A minibinder for the putative regulatory protein cbdbA43

The target is the putative regulatory protein cbdbA43 from Dehalococcoides mccartyi.

Target sequence: MFIELVHIGFGNILAMNRVIAISPPSSAPIKRIIQESRTKGFLIDMTNGRKTKAVIFTDSGHIVLAALAPETITGRLSISRGGAVKPELVDDKLEL

Starting binder: GWRIKSKYEGDYFYLYIYDEDTNNLLFKFVFKRKSSKDRIFTYEFYDPYGDDEYEEEEVYVILR

Folding the sequences together gives this model.
């Protein structure tokens, strides 16, 4: 597994191969997750004090806050991956 | 720490958050795909363990 690094604002860099999902911080369940992860020490705040625009779920169990909108971050991921959708997704339901 | 698991099933994406020390499930989110044209899906956001906290929200899911 290689690491894809993406700038997420203010010089912060994110390893995108660890990202599961990116959400705006507007819903009550998401705000609750932010609060709980902060209390338990699993929150990585990369906003530099600016307004949080994205909440990033990672497979390491950390929650990352960013001051870039989710579509901005995902746009950077698409460029980094070269727009790759692997052709074997259709054929991958059969493990050979 | 926390352990975050996910799976895809048809038009649904599931996100599970476990307490790594106790293996208790802390959160379960169910997202339904709203559009297929992006590699990152826009989903309705459900929290089936949260009281009256079901809201529609756009969530970008990274396909792995």
């Amino acid at each position: 597994m290689f690491i894809e690094l993406v700038h997420i604002g203010f010089g912060n860099i994110l390893a995108m191969n660890r990202v599961i999902a990116i959400s705006p911080p507007s819903s009550a369940p998401i705000k609750r997750i932010i609060q709980e992860s902060r209390t338990k020490g699993f929150l990585i705040d990369m906003t530099n004090g600016r307004k949080t625009k994205a909440v990033i779920f990672t497979d390491s169990g950390h929650i990352v806050l960013a001051a870039l909108a989710p579509e901005t971050i995902t746009g950077r991921l698409s460029i980094s991956r070269g727009g790759a959708v692997k052709p074997e997704l259709v054929d991958d339901k059969l493990e050979l | 720490g926390w352990r975050i698991k996910s799976k895809y099933e048809g038009d649904y994406f599931y996100l599970y958050i476990y307490d790594e020390d106790t293996n208790n499930l802390l959160f379960k989110f169910v997202f339904k795909r709203k559009s297929s044209k992006d590699r990152i899906f826009t989903y309705e956001f459900y929290d089936p363990y949260g009281d009256d906290e079901y809201e529609e929200e756009e969530v970008y899911v990274i396909l792995r």

All structures and binding outcomes here are computed predictions, not measurements.

The first step puts phenylalanine in place of the binder's Gly1, and the variant is predicted to bind about as strongly as the start. Neither can be placed reliably on the target, so contacts offer no explanation. The starting binder remains the working design.

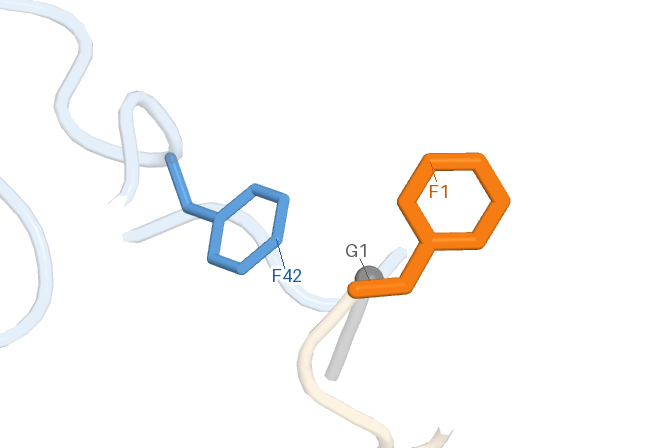
Phenylalanine (orange) in place of binder Gly1 (gray), with target Phe42 (blue). Only one of the repeated predictions is pictured each time, with dashes for its possible hydrogen bonds; the discussion ignores those that don't recur across predictions.

For this binder, alanine in place of Trp2, phenylalanine in place of Glu53 and tyrosine in place of Arg64 are together predicted to be neutral. The binding geometry stays uncertain, and none is kept.

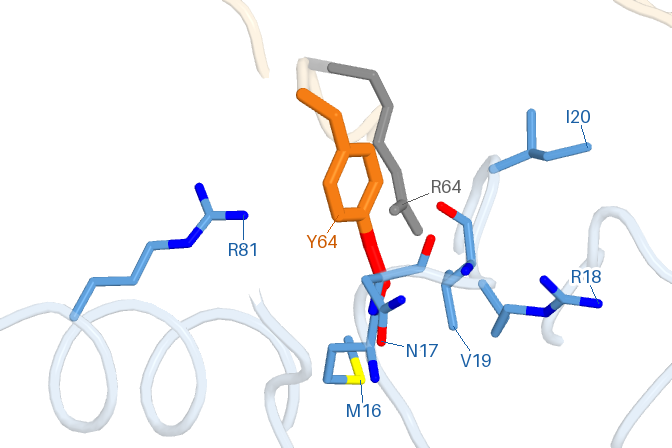
Tyrosine in place of binder Arg64, with target Met16 to Ile20 and Arg81.

Tryptophan in place of Phe13, with tyrosine in place of Arg39, gives a predicted verdict of impaired binding. Without a dependable model of either complex the cause is unclear, and both are dropped.

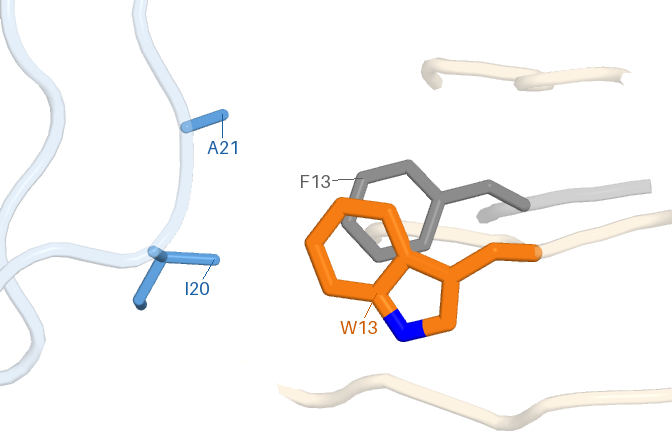
Tryptophan in place of binder Phe13, with target Ile20 and Ala21.

With glutamine in place of Arg64, the binder is predicted to bind slightly more strongly. The complex now has a credible arrangement, in which this terminal residue hydrogen-bonds to the backbone of target Val19. A neutral amide may suit that backbone better than a long, charged side chain. This variant becomes the working design.

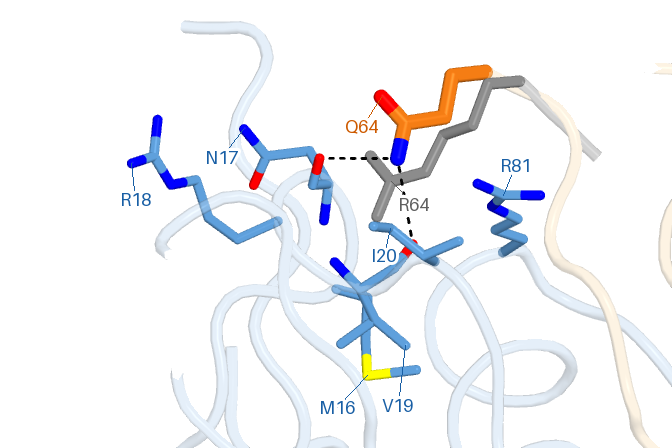
Glutamine in place of binder Arg64, with target Met16 to Ile20 and Arg81.

Glutamine in place of both Asp19 and Ile40 makes little difference to predicted binding. Previously, binder Asp19 grazes target Lys40 and binder Ile40 rests against target Thr74. The variant's own contacts are uncertain, and it is set aside.

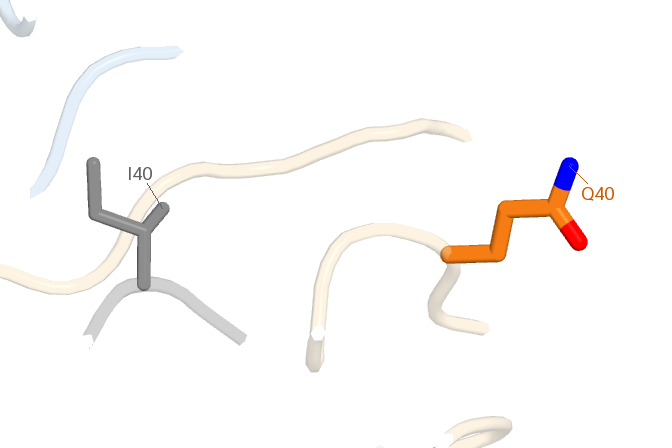
Glutamine in place of binder Ile40, with the old binder superimposed on the new pose.

For asparagine in place of Leu15 and isoleucine in place of Glu57, the computed verdict is a poorer binder. In the working design, Leu15 lies against target Phe57, while binder Glu57 hydrogen-bonds to target Ser23, Ser26 and Ser27. Disturbing either patch could be responsible, but the variant has no reliable placement and is dropped.

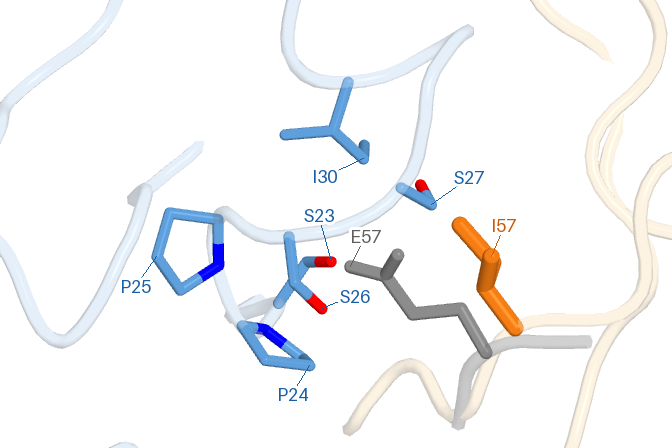
Isoleucine in place of binder Glu57, with target Ser23 to Ser27 and Ile30.

A variant with glutamine in place of Trp2, glutamate in place of Asp19 and leucine in place of Glu57 is expected to bind slightly less strongly. Binder Trp2 covers a broad target patch including Ile33, Phe42 and Ile63, which glutamine probably cannot fill. The new contacts are too uncertain to confirm this, and the working design stands.

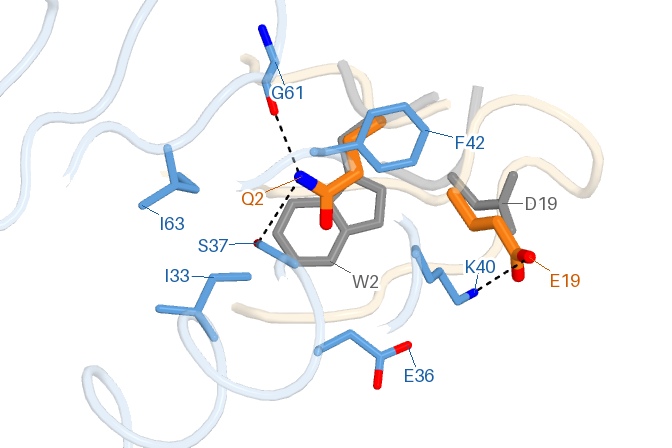
Glutamine in place of binder Trp2 and glutamate in place of Asp19, with target Ile33, Lys40, Phe42 and Ile63.

Tryptophan in place of Arg39, histidine in place of Tyr60 and methionine in place of Gln64 together hinder predicted binding. The step removes a positive charge near target Arg81, but also the tyrosine lying against target Pro70, Glu71 and Thr74, and the amide bonded to target Val19. These losses may outweigh any relief of repulsion, though the new geometry is unresolved. None is kept.

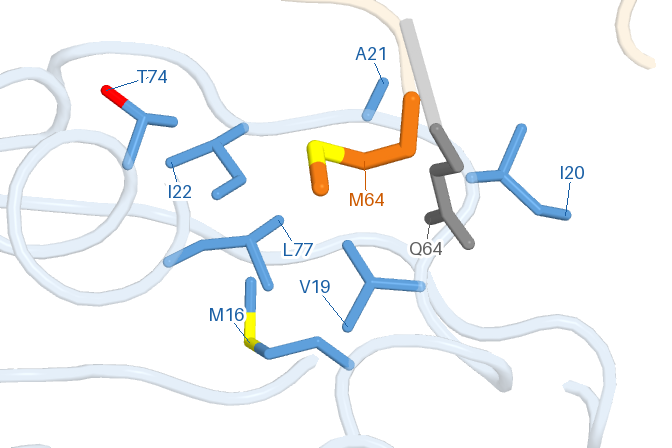
Methionine in place of binder Gln64, with the old binder superimposed on the new pose, beside target Met16, Val19 and Leu77.

Phenylalanine in place of Glu58, with asparagine in place of Tyr60, yields a binder predicted to be equivalent. Binder Asn60 loses the packing against target Pro70 and Glu71 but retains the main-chain hydrogen bond to target Ile22, which needs no particular side chain. Binder Phe58 only skims target Pro24. The working design is unchanged.

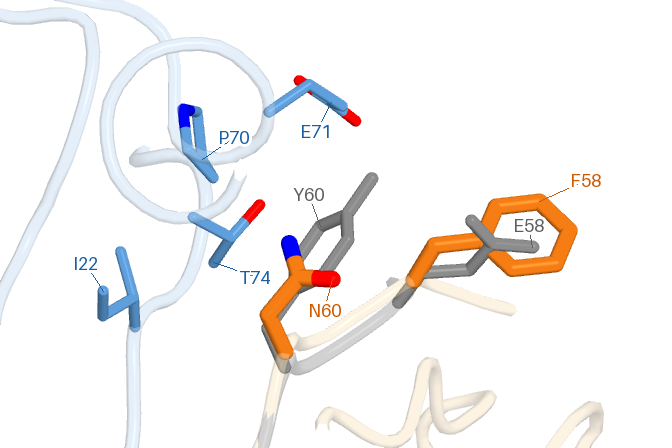
Asparagine in place of binder Tyr60 and phenylalanine in place of Glu58, with target Ile22, Pro70, Glu71 and Thr74.

With methionine in place of Phe27, histidine in place of Ile40 and tyrosine in place of Phe45, modelled binding is about as strong as before. Binder Met27 and Tyr45 both reach target Pro29, and binder His40 still meets target Thr74. Losses elsewhere, including binder Phe29 against target Ile33, may offset the gains. The variant is not adopted.

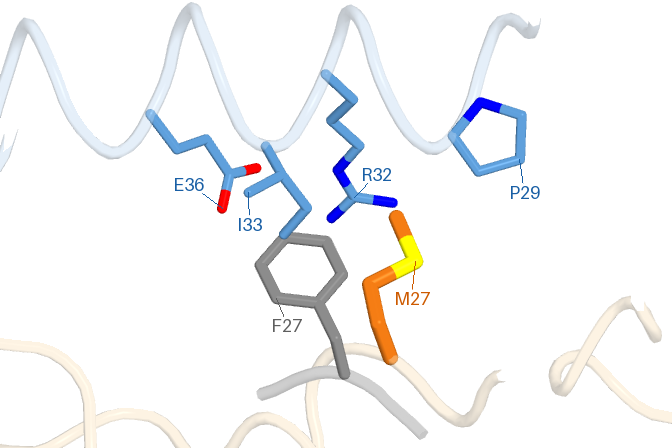
Methionine in place of binder Phe27, with target Pro29, Arg32, Ile33 and Glu36.

For this binder, glycine in place of Glu55 and valine in place of Glu57 greatly help predicted binding. Both sit in the binder's fifth strand. Gly55 makes no lasting contact, and Val57 only brushes the target serines to which the glutamate was hydrogen-bonded. Elsewhere, binder Phe13 now meets target Ala21, binder Tyr43 meets target Pro29, and binder Asp47 forms a salt bridge with target Arg32. Shedding carboxylates, which are costly to strip of water, may let the sheet settle better, although neither replacement can be credited alone. Both enter the working design.

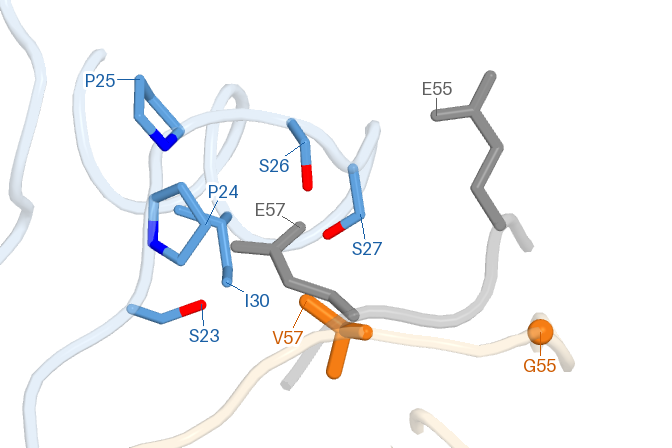
Valine in place of binder Glu57 and glycine in place of Glu55, with target Ser23 to Ser27 and Ile30.

The predicted verdict on phenylalanine in place of Val57 and isoleucine in place of Val59 is weaker binding. The ring gains packing against target Ser27 and Ile30, and the isoleucine against target Ala21 and Ser23. However, the hydrogen bonds from binder Glu58 to target Ser23 and binder Tyr60 to target Glu71 disappear, suggesting that the added bulk shifts the strand. The pair is dropped.

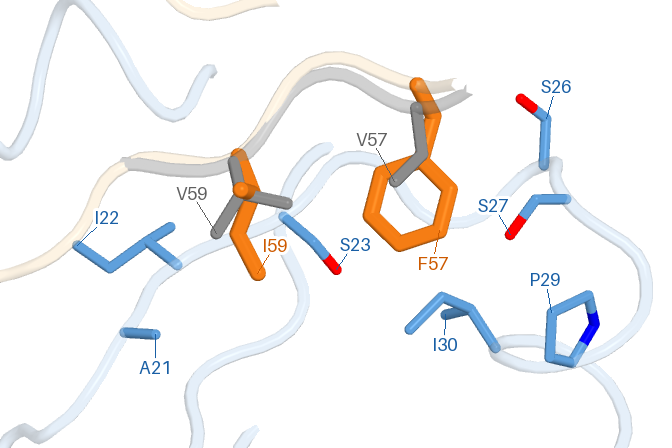
Phenylalanine in place of binder Val57 and isoleucine in place of Val59, with target Ala21, Ser23, Ser27 and Ile30.

A variant with tyrosine in place of both Trp2 and Phe27, and isoleucine in place of Val59, is expected to bind about as well as the working design. Each tyrosine hydrogen-bonds to target Glu36, but binder Glu58 loses its hold on target Ser23 and Pro24. Gains and losses may cancel, and the variant is set aside.

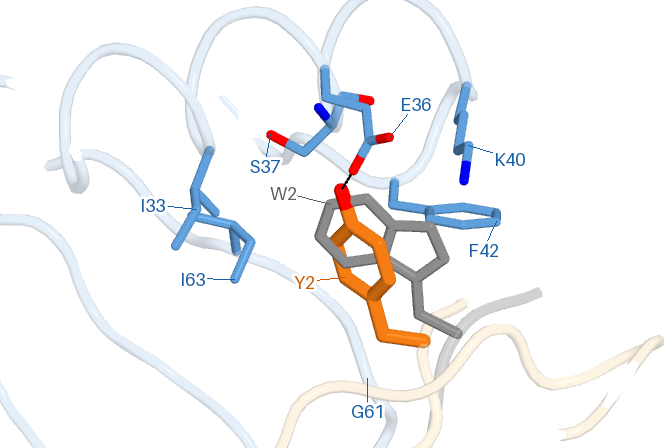
Tyrosine in place of binder Trp2, with target Glu36, Ser37, Phe42, Gly61 and Ile63.

Tyrosine in place of Gly1, with asparagine in place of Phe27, hinders modelled binding. Binder Tyr1, like the glycine, hardly reaches target Phe42. Binder Asn27 gives up the ring's packing against Ile33 and Glu36 on a target helix, and the salt bridge to target Arg32 also goes. Poorer coverage of that helix is the likely cost, and neither replacement is kept.

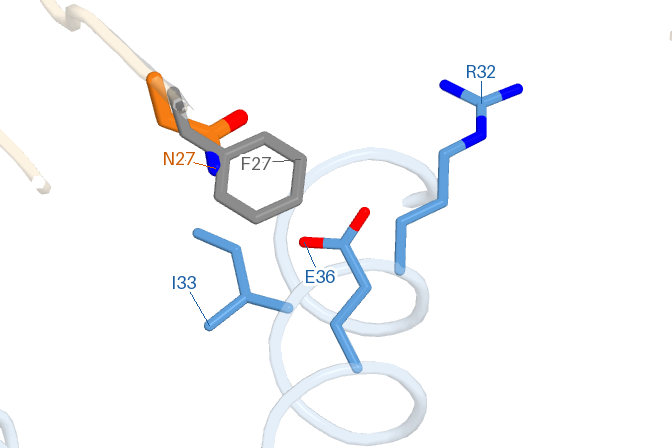
Asparagine in place of binder Phe27, with target Arg32, Ile33 and Glu36.

For phenylalanine in place of Gly1 and tryptophan in place of Val59, the computed verdict is a severely impaired binder. Both add contacts, the phenylalanine with target Phe42 and the tryptophan with target Ala21 to Ser23 and Phe57. Yet neighbouring binder Glu58 loses its backbone hydrogen bond, and binder Ile17 leaves target Ile33. The indole may be too large for the junction between the strands. The working design stands.

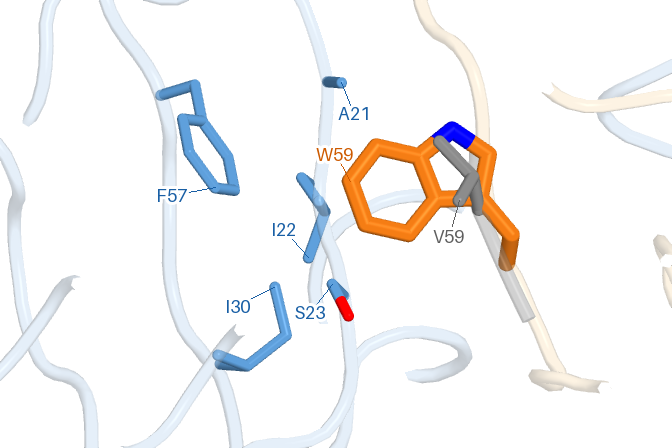
Tryptophan in place of binder Val59, with target Ala21 to Ser23, Ile30 and Phe57.

With valine in place of Ile17 and tyrosine in place of both Val57 and Ile62, the binder is predicted to bind far less strongly. In the working design, Ile17 touches target Ile33, while Ile62 pairs its backbone with target Ile20 and nestles against target Val19 and Ile22. Tyrosines may crowd this strand pairing, but the variant cannot be placed with confidence and is discarded.

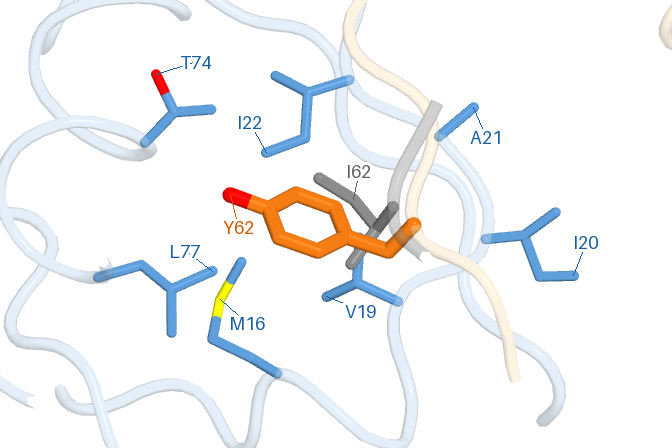
Tyrosine in place of binder Ile62, with target Met16, Val19, Ile20, Ile22 and Leu77.

Restoring arginine in place of Gln64 hinders predicted binding. The arginine still bonds to target backbone and adds a salt bridge with target Asp59, but binder Trp2 loses its packing against target Gly61 and Ile63. Accommodating the longer side chain may unsettle the binder elsewhere. Glutamine stays, in agreement with the earlier comparison of these two residues.

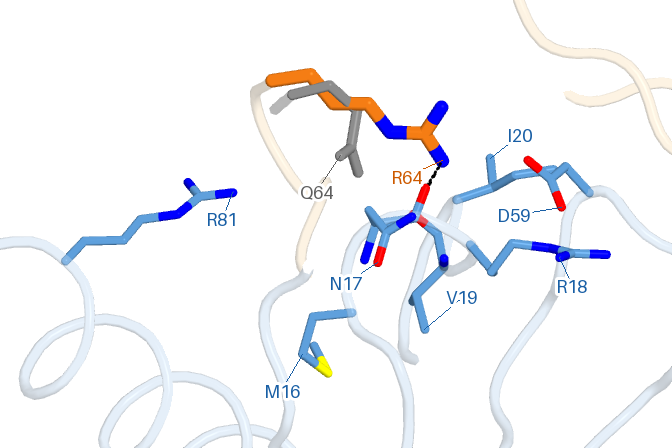
Arginine in place of binder Gln64, with target Met16, Asn17, Val19 and Asp59.

Tyrosine in place of Trp2, isoleucine in place of Val59 and valine in place of Leu63 give a predicted verdict of improved binding. Binder Tyr2 keeps most of the aromatic packing and adds hydrogen bonds to target Glu36 and the backbones of target Ser37 and Gly61. Binder Ile59 fits against target Ala21 and Ser23, and binder Val63 preserves a backbone bond to target Arg81. The first two replacements appeared earlier in a neutral combination, so these contacts do not fully explain the gain. All three enter the working design.

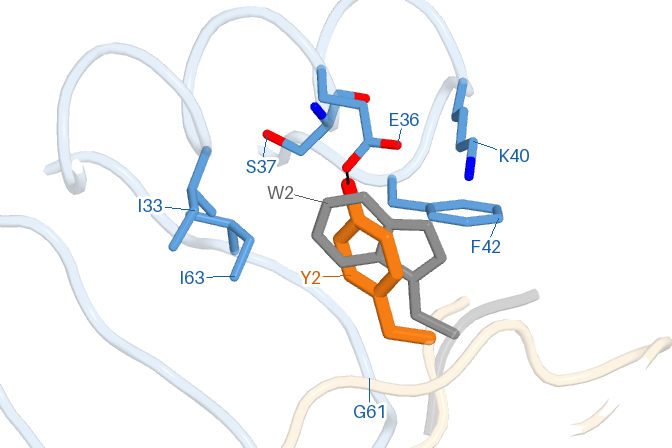
Tyrosine in place of binder Trp2, with target Glu36, Ser37, Phe42, Gly61 and Ile63.

A variant with tyrosine in place of Phe27 and serine in place of Asp38 is expected to bind about as strongly as the working design. Binder Tyr27 adds a hydrogen bond to target Glu36, perhaps merely replacing one to water, and binder position 38 has no persistent contact in either form. Neither is kept.

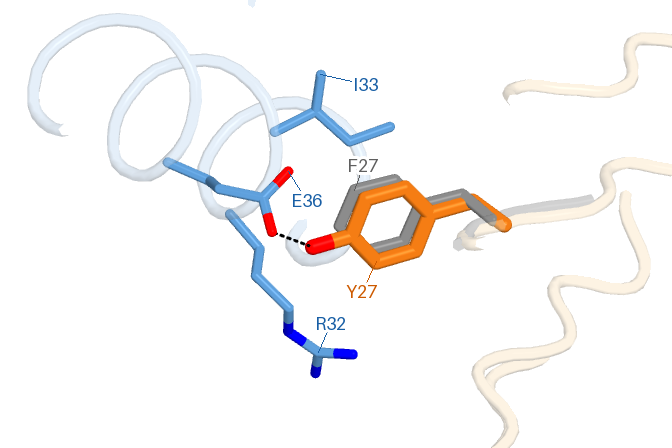
Tyrosine in place of binder Phe27, with target Arg32, Ile33 and Glu36.

The best design overall carries Tyr2, Gly55, Val57, Ile59, Val63 and Gln64. It is predicted to bind far better than the start, with moderate confidence in its modelled interface.

Final binder: GYRIKSKYEGDYFYLYIYDEDTNNLLFKFVFKRKSSKDRIFTYEFYDPYGDDEYGEVEIYVIVQ

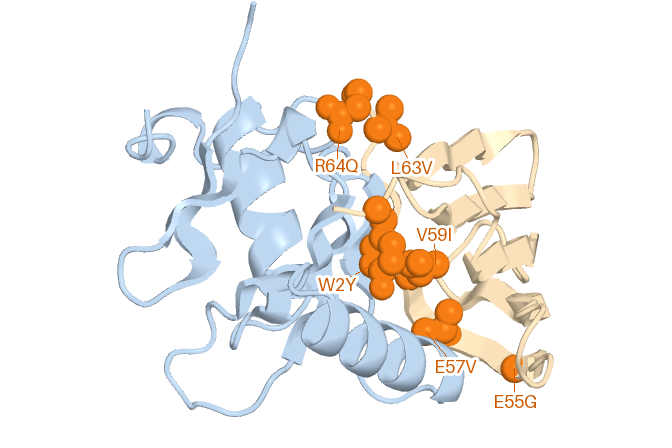
The final complex, with the target pale blue, the binder pale orange and side chains that differ from the start as orange spheres.

The predictions favor a binder that pairs with the target's strand, using the backbones of binder positions 60 and 62 against target Ile22 and Ile20. Along this binder edge they favor compact, branched side chains at 57, 59 and 62, removal of the glutamates at 55 and 57 together, and glutamine over arginine at 64, the one improvement isolated by a single replacement. The favored design also covers the target helix from Pro29 to Glu36 with binder Phe27, Phe29, Tyr43 and Phe45, meets target Arg32 with binder Asp47 and Glu53, and sets a hydrogen-bonding aromatic at binder position 2 beside target Glu36 and Phe42.

Best avoided in the binder are aromatic rings at 57, 59 and 62 and a small polar residue at 27, although each was tried only alongside other replacements. Extra contacts alone do not reliably improve predicted binding, since they often come at the expense of others.